A methionine, set just after a proline in a loop, gave this site its most distinctive feature: a flexible, greasy side chain on a surface rich in charged residues. It belonged to the target, a RelE/ParE family toxin from a type II toxin-antitoxin system, and the binder was a nanobody of 112 residues. All structures here were predicted, and every verdict on binding came from scoring their interfaces, without experiment.

Target sequence: MICLSDFMAYSLKYNEKAKQEIKKHCKKNKEMEKVIRRKLRQIIENPFYFKPLRKPMQNLRRVHILKSFVLVYSIQEKDKTVTVELFKHHDEVYKF

Starting nanobody: EVQLVESGGGLVQAGGSLRLSCVASGIDIGYNLMAWYRQPPGNERDWVATILSSNINYADSVKGRFTVSRDNAKNTLYLQMNSLEPEDTATYYCWDMGNNIWGQGTLVTVSS

Structure prediction before any mutation:
Amino acid sequence: MICLSDFMAYSLKYNEKAKQEIKKHCKKNKEMEKVIRRKLRQIIENPFYFKPLRKPMQNLRRVHILKSFVLVYSIQEKDKTVTVELFKHHDEVYKF
Amino acid sequence: EVQLVESGGGLVQAGGSLRLSCVASGIDIGYNLMAWYRQPPGNERDWVATILSSNINYADSVKGRFTVSRDNAKNTLYLQMNSLEPEDTATYYCWDMGNNIWGQGTLVTVSS
């Protein structure tokens, strides 16, 4: 039986622009920081929990942050890595 | 305003290669969900590839033959097409999915 530590096997990486956008918004809004931190913990515990985007982008997944922002991520199963690809206000993202 | 301009299309013999370009303005092509689509004569637009950041996906029909890349300094998306076949004949479009903006297209004709 595989050790329980395998449940927390995923590491996080960031697209550089997404990282900058997250830092910028979290500096201005501590509630957003708390929500993002909680969502990222949920993602690394189960990267497949949140809904995938519509085809043909079903390899990307999205989660809403507060009412107005969207965080999009990808999963690299070979490397056990989750990459945060996009963090934008939902008005700036094609609804998928 | 967002504008996309494709170029690089032309006539090529089967087995040949072409590189298409999509020059963007009004957006950061490296931080938007972008796609290549193609419309064969008399048919609907078909998905070719999508790219967001470092994540790229291909339609099965082009996987292994086509490669998407980009040059962020030039705000340009590329489609390298190798081992071209007559069924690859189509007008190729780039699409900014975030803003729902299409380029005008560039025609690729692959002869036997």

Numbering runs sequentially along each chain, not by an antibody scheme. At the start, the target's M57 touched the binder's L33, T50 and M97, and the neighboring P56 met framework residue W47. The binder's Y31 lay against the target's N15, K17, A18, E21, L86 and K88, while its CDR2 loop reached N59, L60 and E85. Each step applied one or more swaps to the parent, the best design up to that point.

## Step 1: Position 31

The swap Y31->R, in CDR1, was far inferior by the score. The tyrosine had packed between a target helix and strand and hydrogen-bonded to the backbone of F87. With arginine, no reliable pose emerged. Losing the ring while bringing a positive charge near the target's K17 and K88 was a plausible cause.

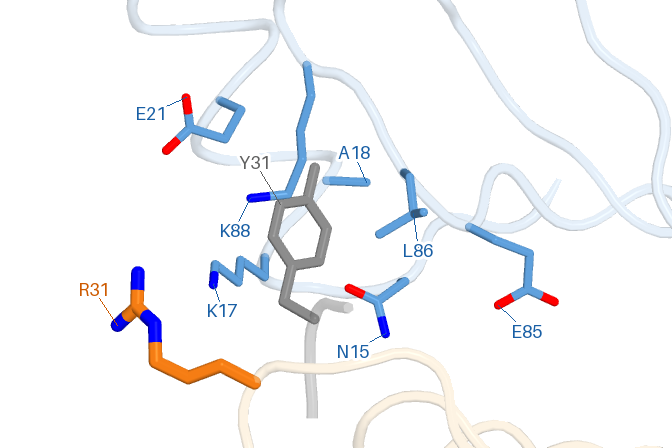
Y31->R beside target N15, K17, E21, L86 and K88, with the old side chain gray, the new one orange and target residues blue, as in all close-ups. Here and below, any dashes link polar atoms that lie close in one sampled model; the discussion ignores those that don't recur across predictions.

## Step 2: Positions 53 and 98

Together, S53->N in CDR2 and G98->L in CDR3 proved superior by the score and were carried forward. Asparagine gave up serine's hydrogen bond to the target's N15 but bonded to both the side chain and backbone of E85. Where glycine had only grazed the target, leucine packed against L86, K88 and F96 and made a backbone hydrogen bond with Y94. The binder's N100 also reached Y94, although its Y31 and N32 lost bonds to K88. Added nonpolar burial may have helped, but neither swap was tested alone.

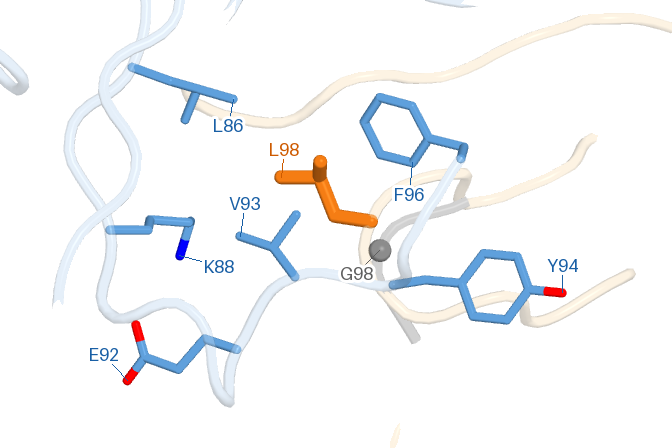
G98->L with target L86, K88, V93, Y94 and F96.

## Step 3: An indole in CDR1

Y31->W gave a design far inferior to the parent by the score. Tryptophan still lay against the target's K17, A18, L86 and K88, but it lost the contact with N15 and the hydrogen bond to the F87 backbone. A backbone bond to K88 and a salt bridge from the binder's D28 to K17 did not compensate. Aromatic character alone seemed insufficient, and tyrosine's size and hydroxyl probably mattered.

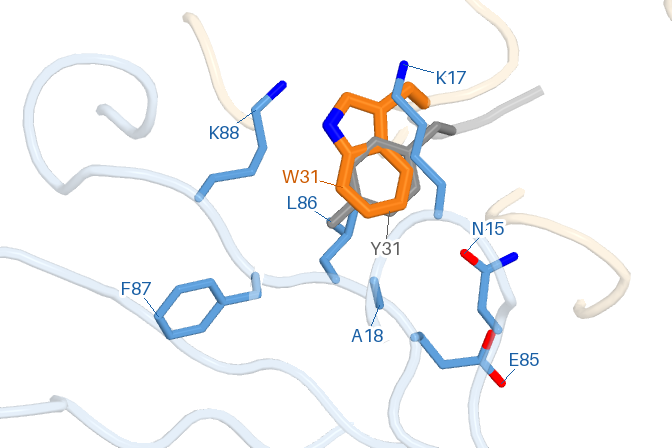
Y31->W among target N15, K17, A18, L86, F87 and K88.

## Step 4: Positions 31, 33 and 52

By the score, the combination of Y31->R and L33->I in CDR1 with L52->P in CDR2 was far inferior. The nanobody adopted a different pose, in which its R31 made only a backbone hydrogen bond to the target's K17. Position 33 left the target's M57 and F96, and position 52 traded L60 and E85 for N15. The arginine had already fared badly alone, so little could be concluded about the other swaps.

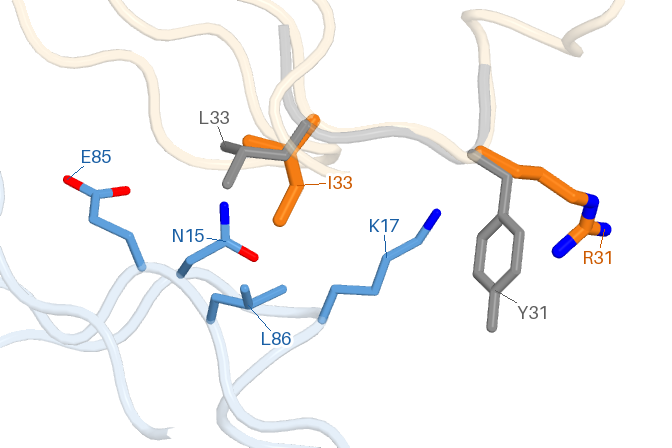
Y31->R and L33->I near target N15, K17, E85 and L86, with the old binder laid onto the new pose.

## Step 5: Positions 53, 98 and 99

N53->Y in CDR2, with L98->T and N99->D in CDR3, came out far inferior by the score. The complex could not be modelled with confidence. The swaps removed the amide that had bonded to the target's E85, shortened the side chain that had packed on L86 and F96, and put an acid near E92. Any of these could have been responsible.

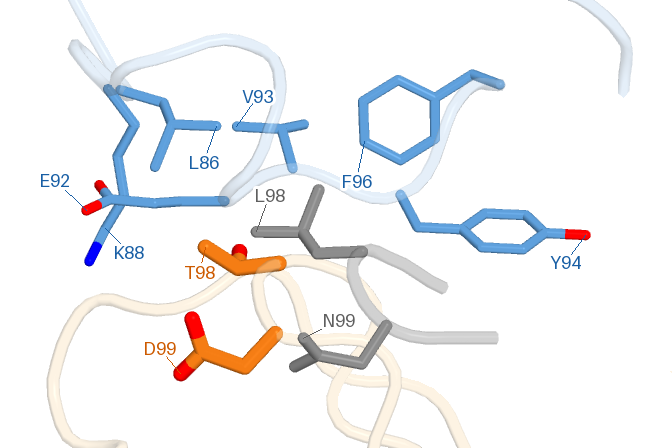
L98->T and N99->D beside target L86, K88, E92, Y94 and F96.

## Step 6: Three neighbors in CDR3

M97->F, N99->K and N100->K left the score about level, and the parent stayed. Phenylalanine kept the contact with the target's M57 and added P56. Both lysines lay against the target's Y94, and K100 bonded to the backbone of K95. These extra contacts brought no clear gain in predicted binding.

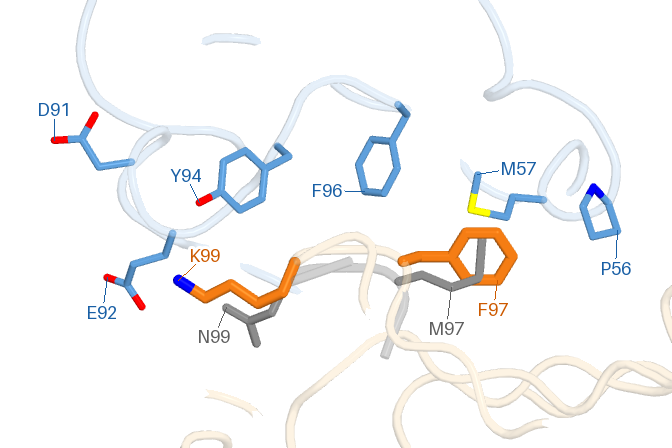
M97->F and N99->K with target P56, M57, E92 and Y94.

## Step 7: Positions 31, 52 and 53

The design carrying Y31->T in CDR1, with L52->I and N53->Q in CDR2, was far inferior by the score. Threonine lost all of the tyrosine's packing and offered only a backbone bond to the target's N15. In a shifted pose, isoleucine still touched the target's L60 and glutamine reached Q76, T83 and E85, but the binder's L33 came away from M57 and F96. The result fitted a need for tyrosine at 31 without isolating it.

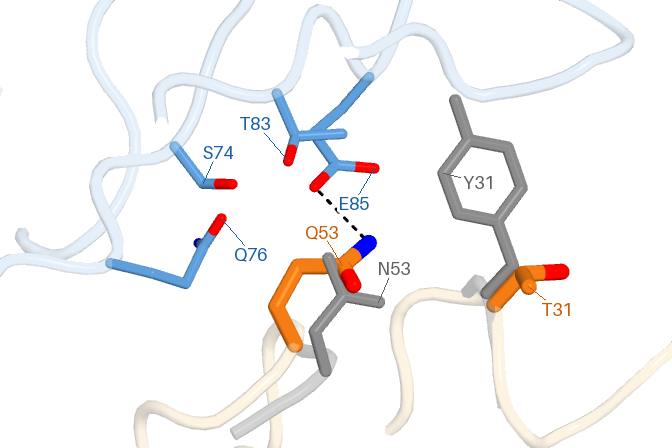
Y31->T and N53->Q with target S74, Q76, T83 and E85, the old binder laid onto the new pose.

## Step 8: Glycine in CDR3

M97->G was neither superior nor inferior by the score, and it was not kept. Removing the side chain ended its packing on the target's M57, but the binder's W95 took up contact with that residue. This replacement may explain why the loss was tolerated.

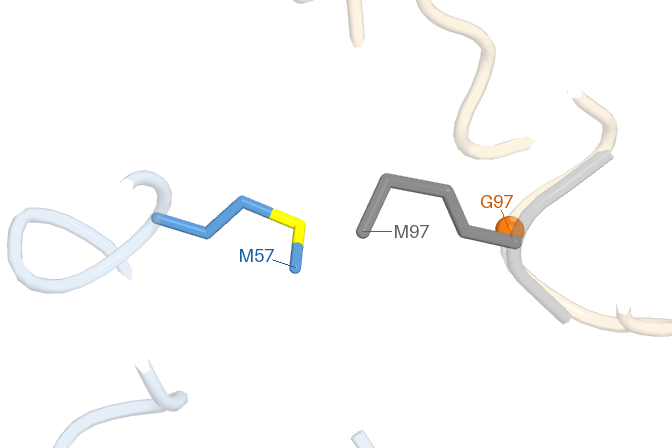
M97->G next to target M57.

## Step 9: Position 50

With T50->I in CDR2, the score was essentially unchanged, as was the parent. Threonine had only brushed the target's P56 and M57, whereas isoleucine packed against both. A nonpolar side chain suited these partners, yet the closer contact earned no evident advantage.

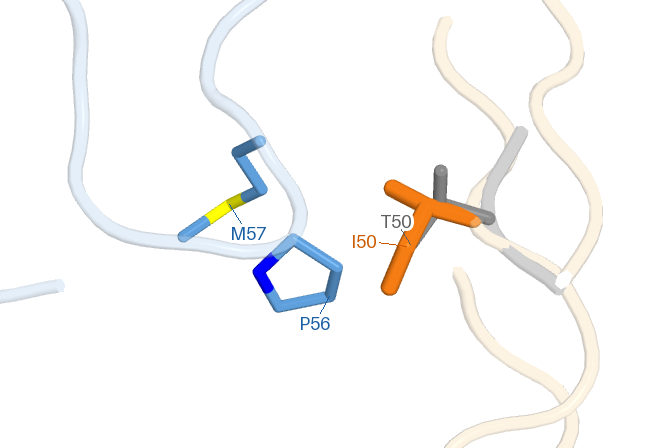
T50->I against target P56 and M57.

## Step 10: Position 33

L33->W, in CDR1, was plainly inferior by the score. Tryptophan kept leucine's contacts with the target's M57 and F96 and added L53, L60 and V72. The binder's N55 meanwhile switched its hydrogen bond from N59 to E85. The contacts did not explain the decline, though the large ring may have fitted awkwardly despite touching more.

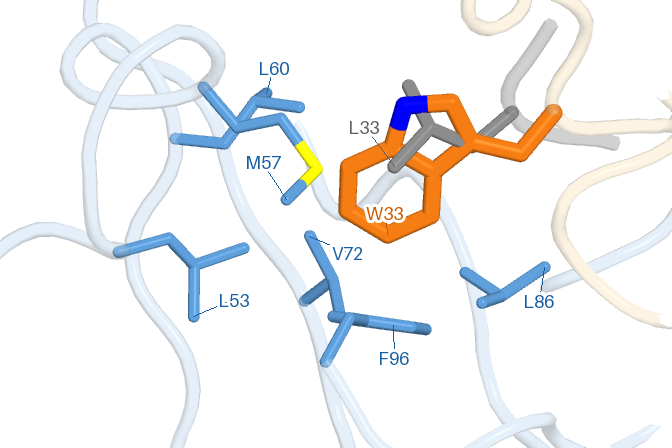
L33->W among target L53, M57, L60, V72 and F96.

## Step 11: Positions 55, 97 and 99

N55->R in CDR2, joined by M97->F and N99->R in CDR3, was superior by the score and became the parent. The binder's R55 exchanged a hydrogen bond to the target's N59 for one to S74 and a salt bridge with E85. Its R99 bonded to the backbone of the target's H90, D91 and E92, which suited a long side chain rich in hydrogen-bond donors.

The pose shifted, placing the binder's F97 against the target's L53, R62 and V72 and its G26 and D28 against Y94, while its N53 lost some contacts. Since phenylalanine had been part of a neutral set in step 6, the arginines were tempting explanations, but no swap was isolated.

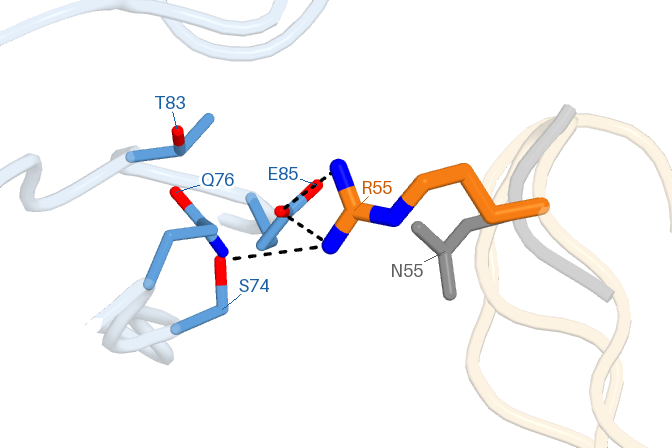
N55->R with target S74, Q76, T83 and E85, the old binder laid onto the new pose.

## Step 12: Position 29

The score rated I29->F, in CDR1, inferior to the parent. Neither side chain touched the target consistently. The pose nevertheless moved: the binder's G26 and D28 left the target's Y94 and its R55 lost the bond to S74, although its F97 gained M57 and F96. The effect was presumably indirect, perhaps through the shape of CDR1.

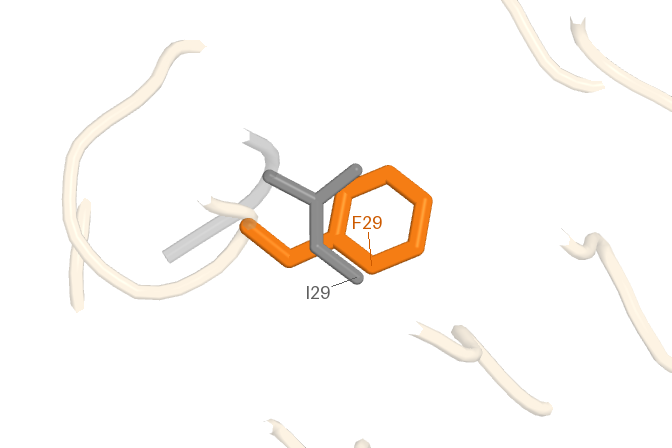
I29->F, with no target residue close enough to be drawn.

## Step 13: Position 57

N57->D, in CDR2, turned out far inferior by the score. The asparagine had no lasting contact in the parent, and the aspartate hardly reached the target's L60. Elsewhere, the binder's L33 moved from the target's M57 to L53, its framework gained contacts with R54 and M57, and CDR1 again left Y94. These rearrangements gave no clear reason for so large a drop.

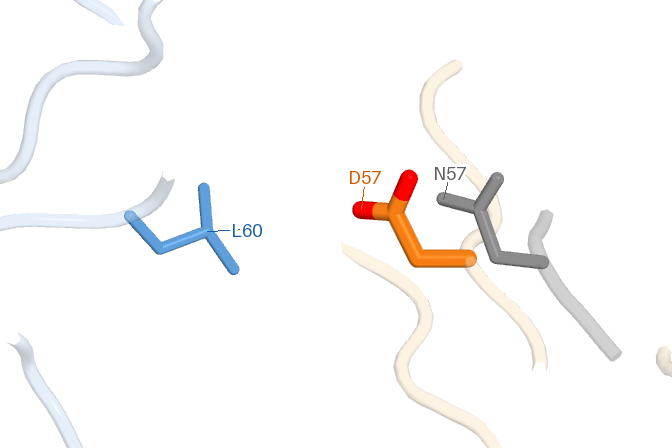
N57->D near target L60.

## Step 14: Positions 54 and 56

Pairing S54->Y with I56->T in CDR2 made the design far inferior by the score. Neither original residue had held a persistent contact with the target, yet the variant had no dependable pose. The contacts offered no explanation, though the swaps may have disturbed the loop presenting the binder's N53 and R55.

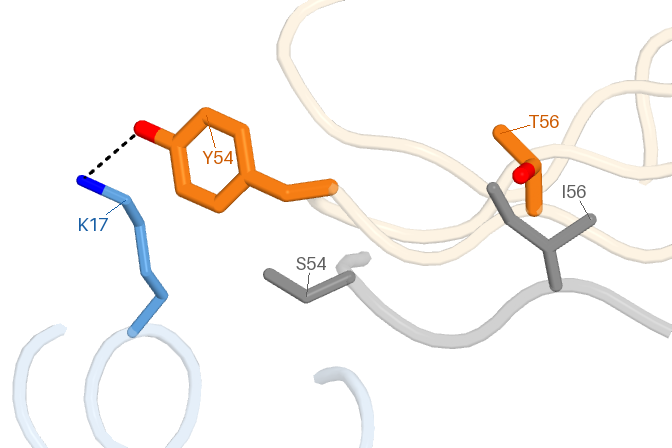
S54->Y and I56->T, shown with target K17.

## Step 15: One swap in each CDR

I29->F, N57->D and W95->Q together roughly tied with the parent, which remained in place. Binder positions 29 and 57 made no regular contact. Tryptophan had packed on the target's R54 and M57, whereas glutamine only skimmed R54. The pose shifted, and the binder's F97 made a backbone bond to R54 while its N53 regained a bond to E85. Because the first two swaps had each been inferior alone, the glutamine appeared to offset them.

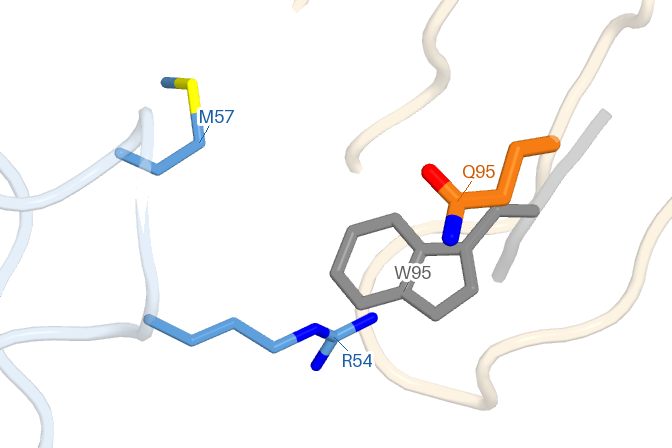
W95->Q beside target R54 and M57.

## Step 16: Positions 27, 33 and 99

I27->Q and L33->G in CDR1, with R99->H in CDR3, were far inferior by the score. No convincing pose was found. Isoleucine had scarcely met the target, but glycine removed the leucine that packed on the target's M57 and L60, and histidine lacked arginine's reach toward the backbone of H90 through E92. The blame could not be divided among them.

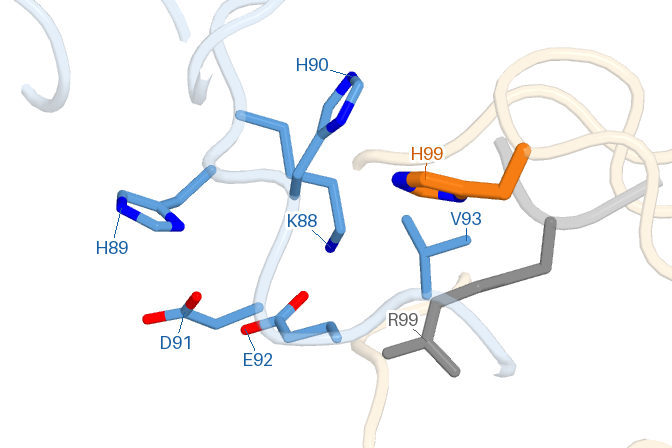
R99->H with target H90, D91, E92 and V93.

## Step 17: Position 95

On its own, W95->Q in CDR3 was superior by the score and was kept. The packing of this position on the target's R54 and M57 dwindled to a faint touch on R54. As the pose shifted, CDR1 gave up Y94 and E21, but the binder's D28 formed a salt bridge with K17 and its N53 recovered contact with N15 and a bond to E85. Removing the bulky ring probably let the rest of the interface settle more favorably.

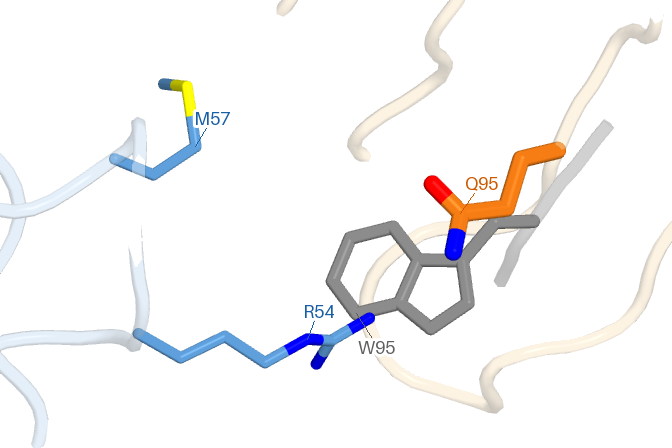
W95->Q with target R54 and M57.

## What the target wanted

The design from step 17 was the best overall, far superior to the start by the score, with a confidently predicted interface. It carried S53->N, N55->R, W95->Q, M97->F, G98->L and N99->R.

Final nanobody: EVQLVESGGGLVQAGGSLRLSCVASGIDIGYNLMAWYRQPPGNERDWVATILNSRINYADSVKGRFTVSRDNAKNTLYLQMNSLEPEDTATYYCQDFLRNIWGQGTLVTVSS

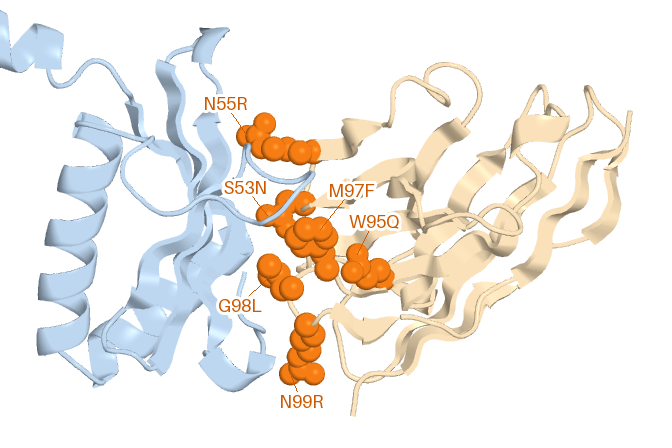
The final complex, with the target pale blue, the binder pale orange and the side chains that differ from the start as orange spheres.

The predictions most clearly favored tyrosine at binder position 31, packed against the target's K17, A18, L86 and K88 and bonded to the F87 backbone. Nearby, the binder's acidic D28 paired with K17.

Around the target's L53, P56, M57 and L60, the favored design used nonpolar side chains: the binder's L33, W47, L52, F97 and L98. On the polar flanks, it placed an amide at 53 and an arginine at 55 against the target's E85, and an arginine at 99 against the E92 backbone. The swaps behind these choices arrived in groups, so their individual worth remained uncertain.

The predictions disfavored replacing the binder's Y31 and preferred leucine to tryptophan at 33 and glutamine to tryptophan at 95. Extra packing from position 50 made little difference. They also advised caution at binder positions 29, 54, 56 and 57, where swaps could weaken predicted binding even though the original residues had no stable contact with the target.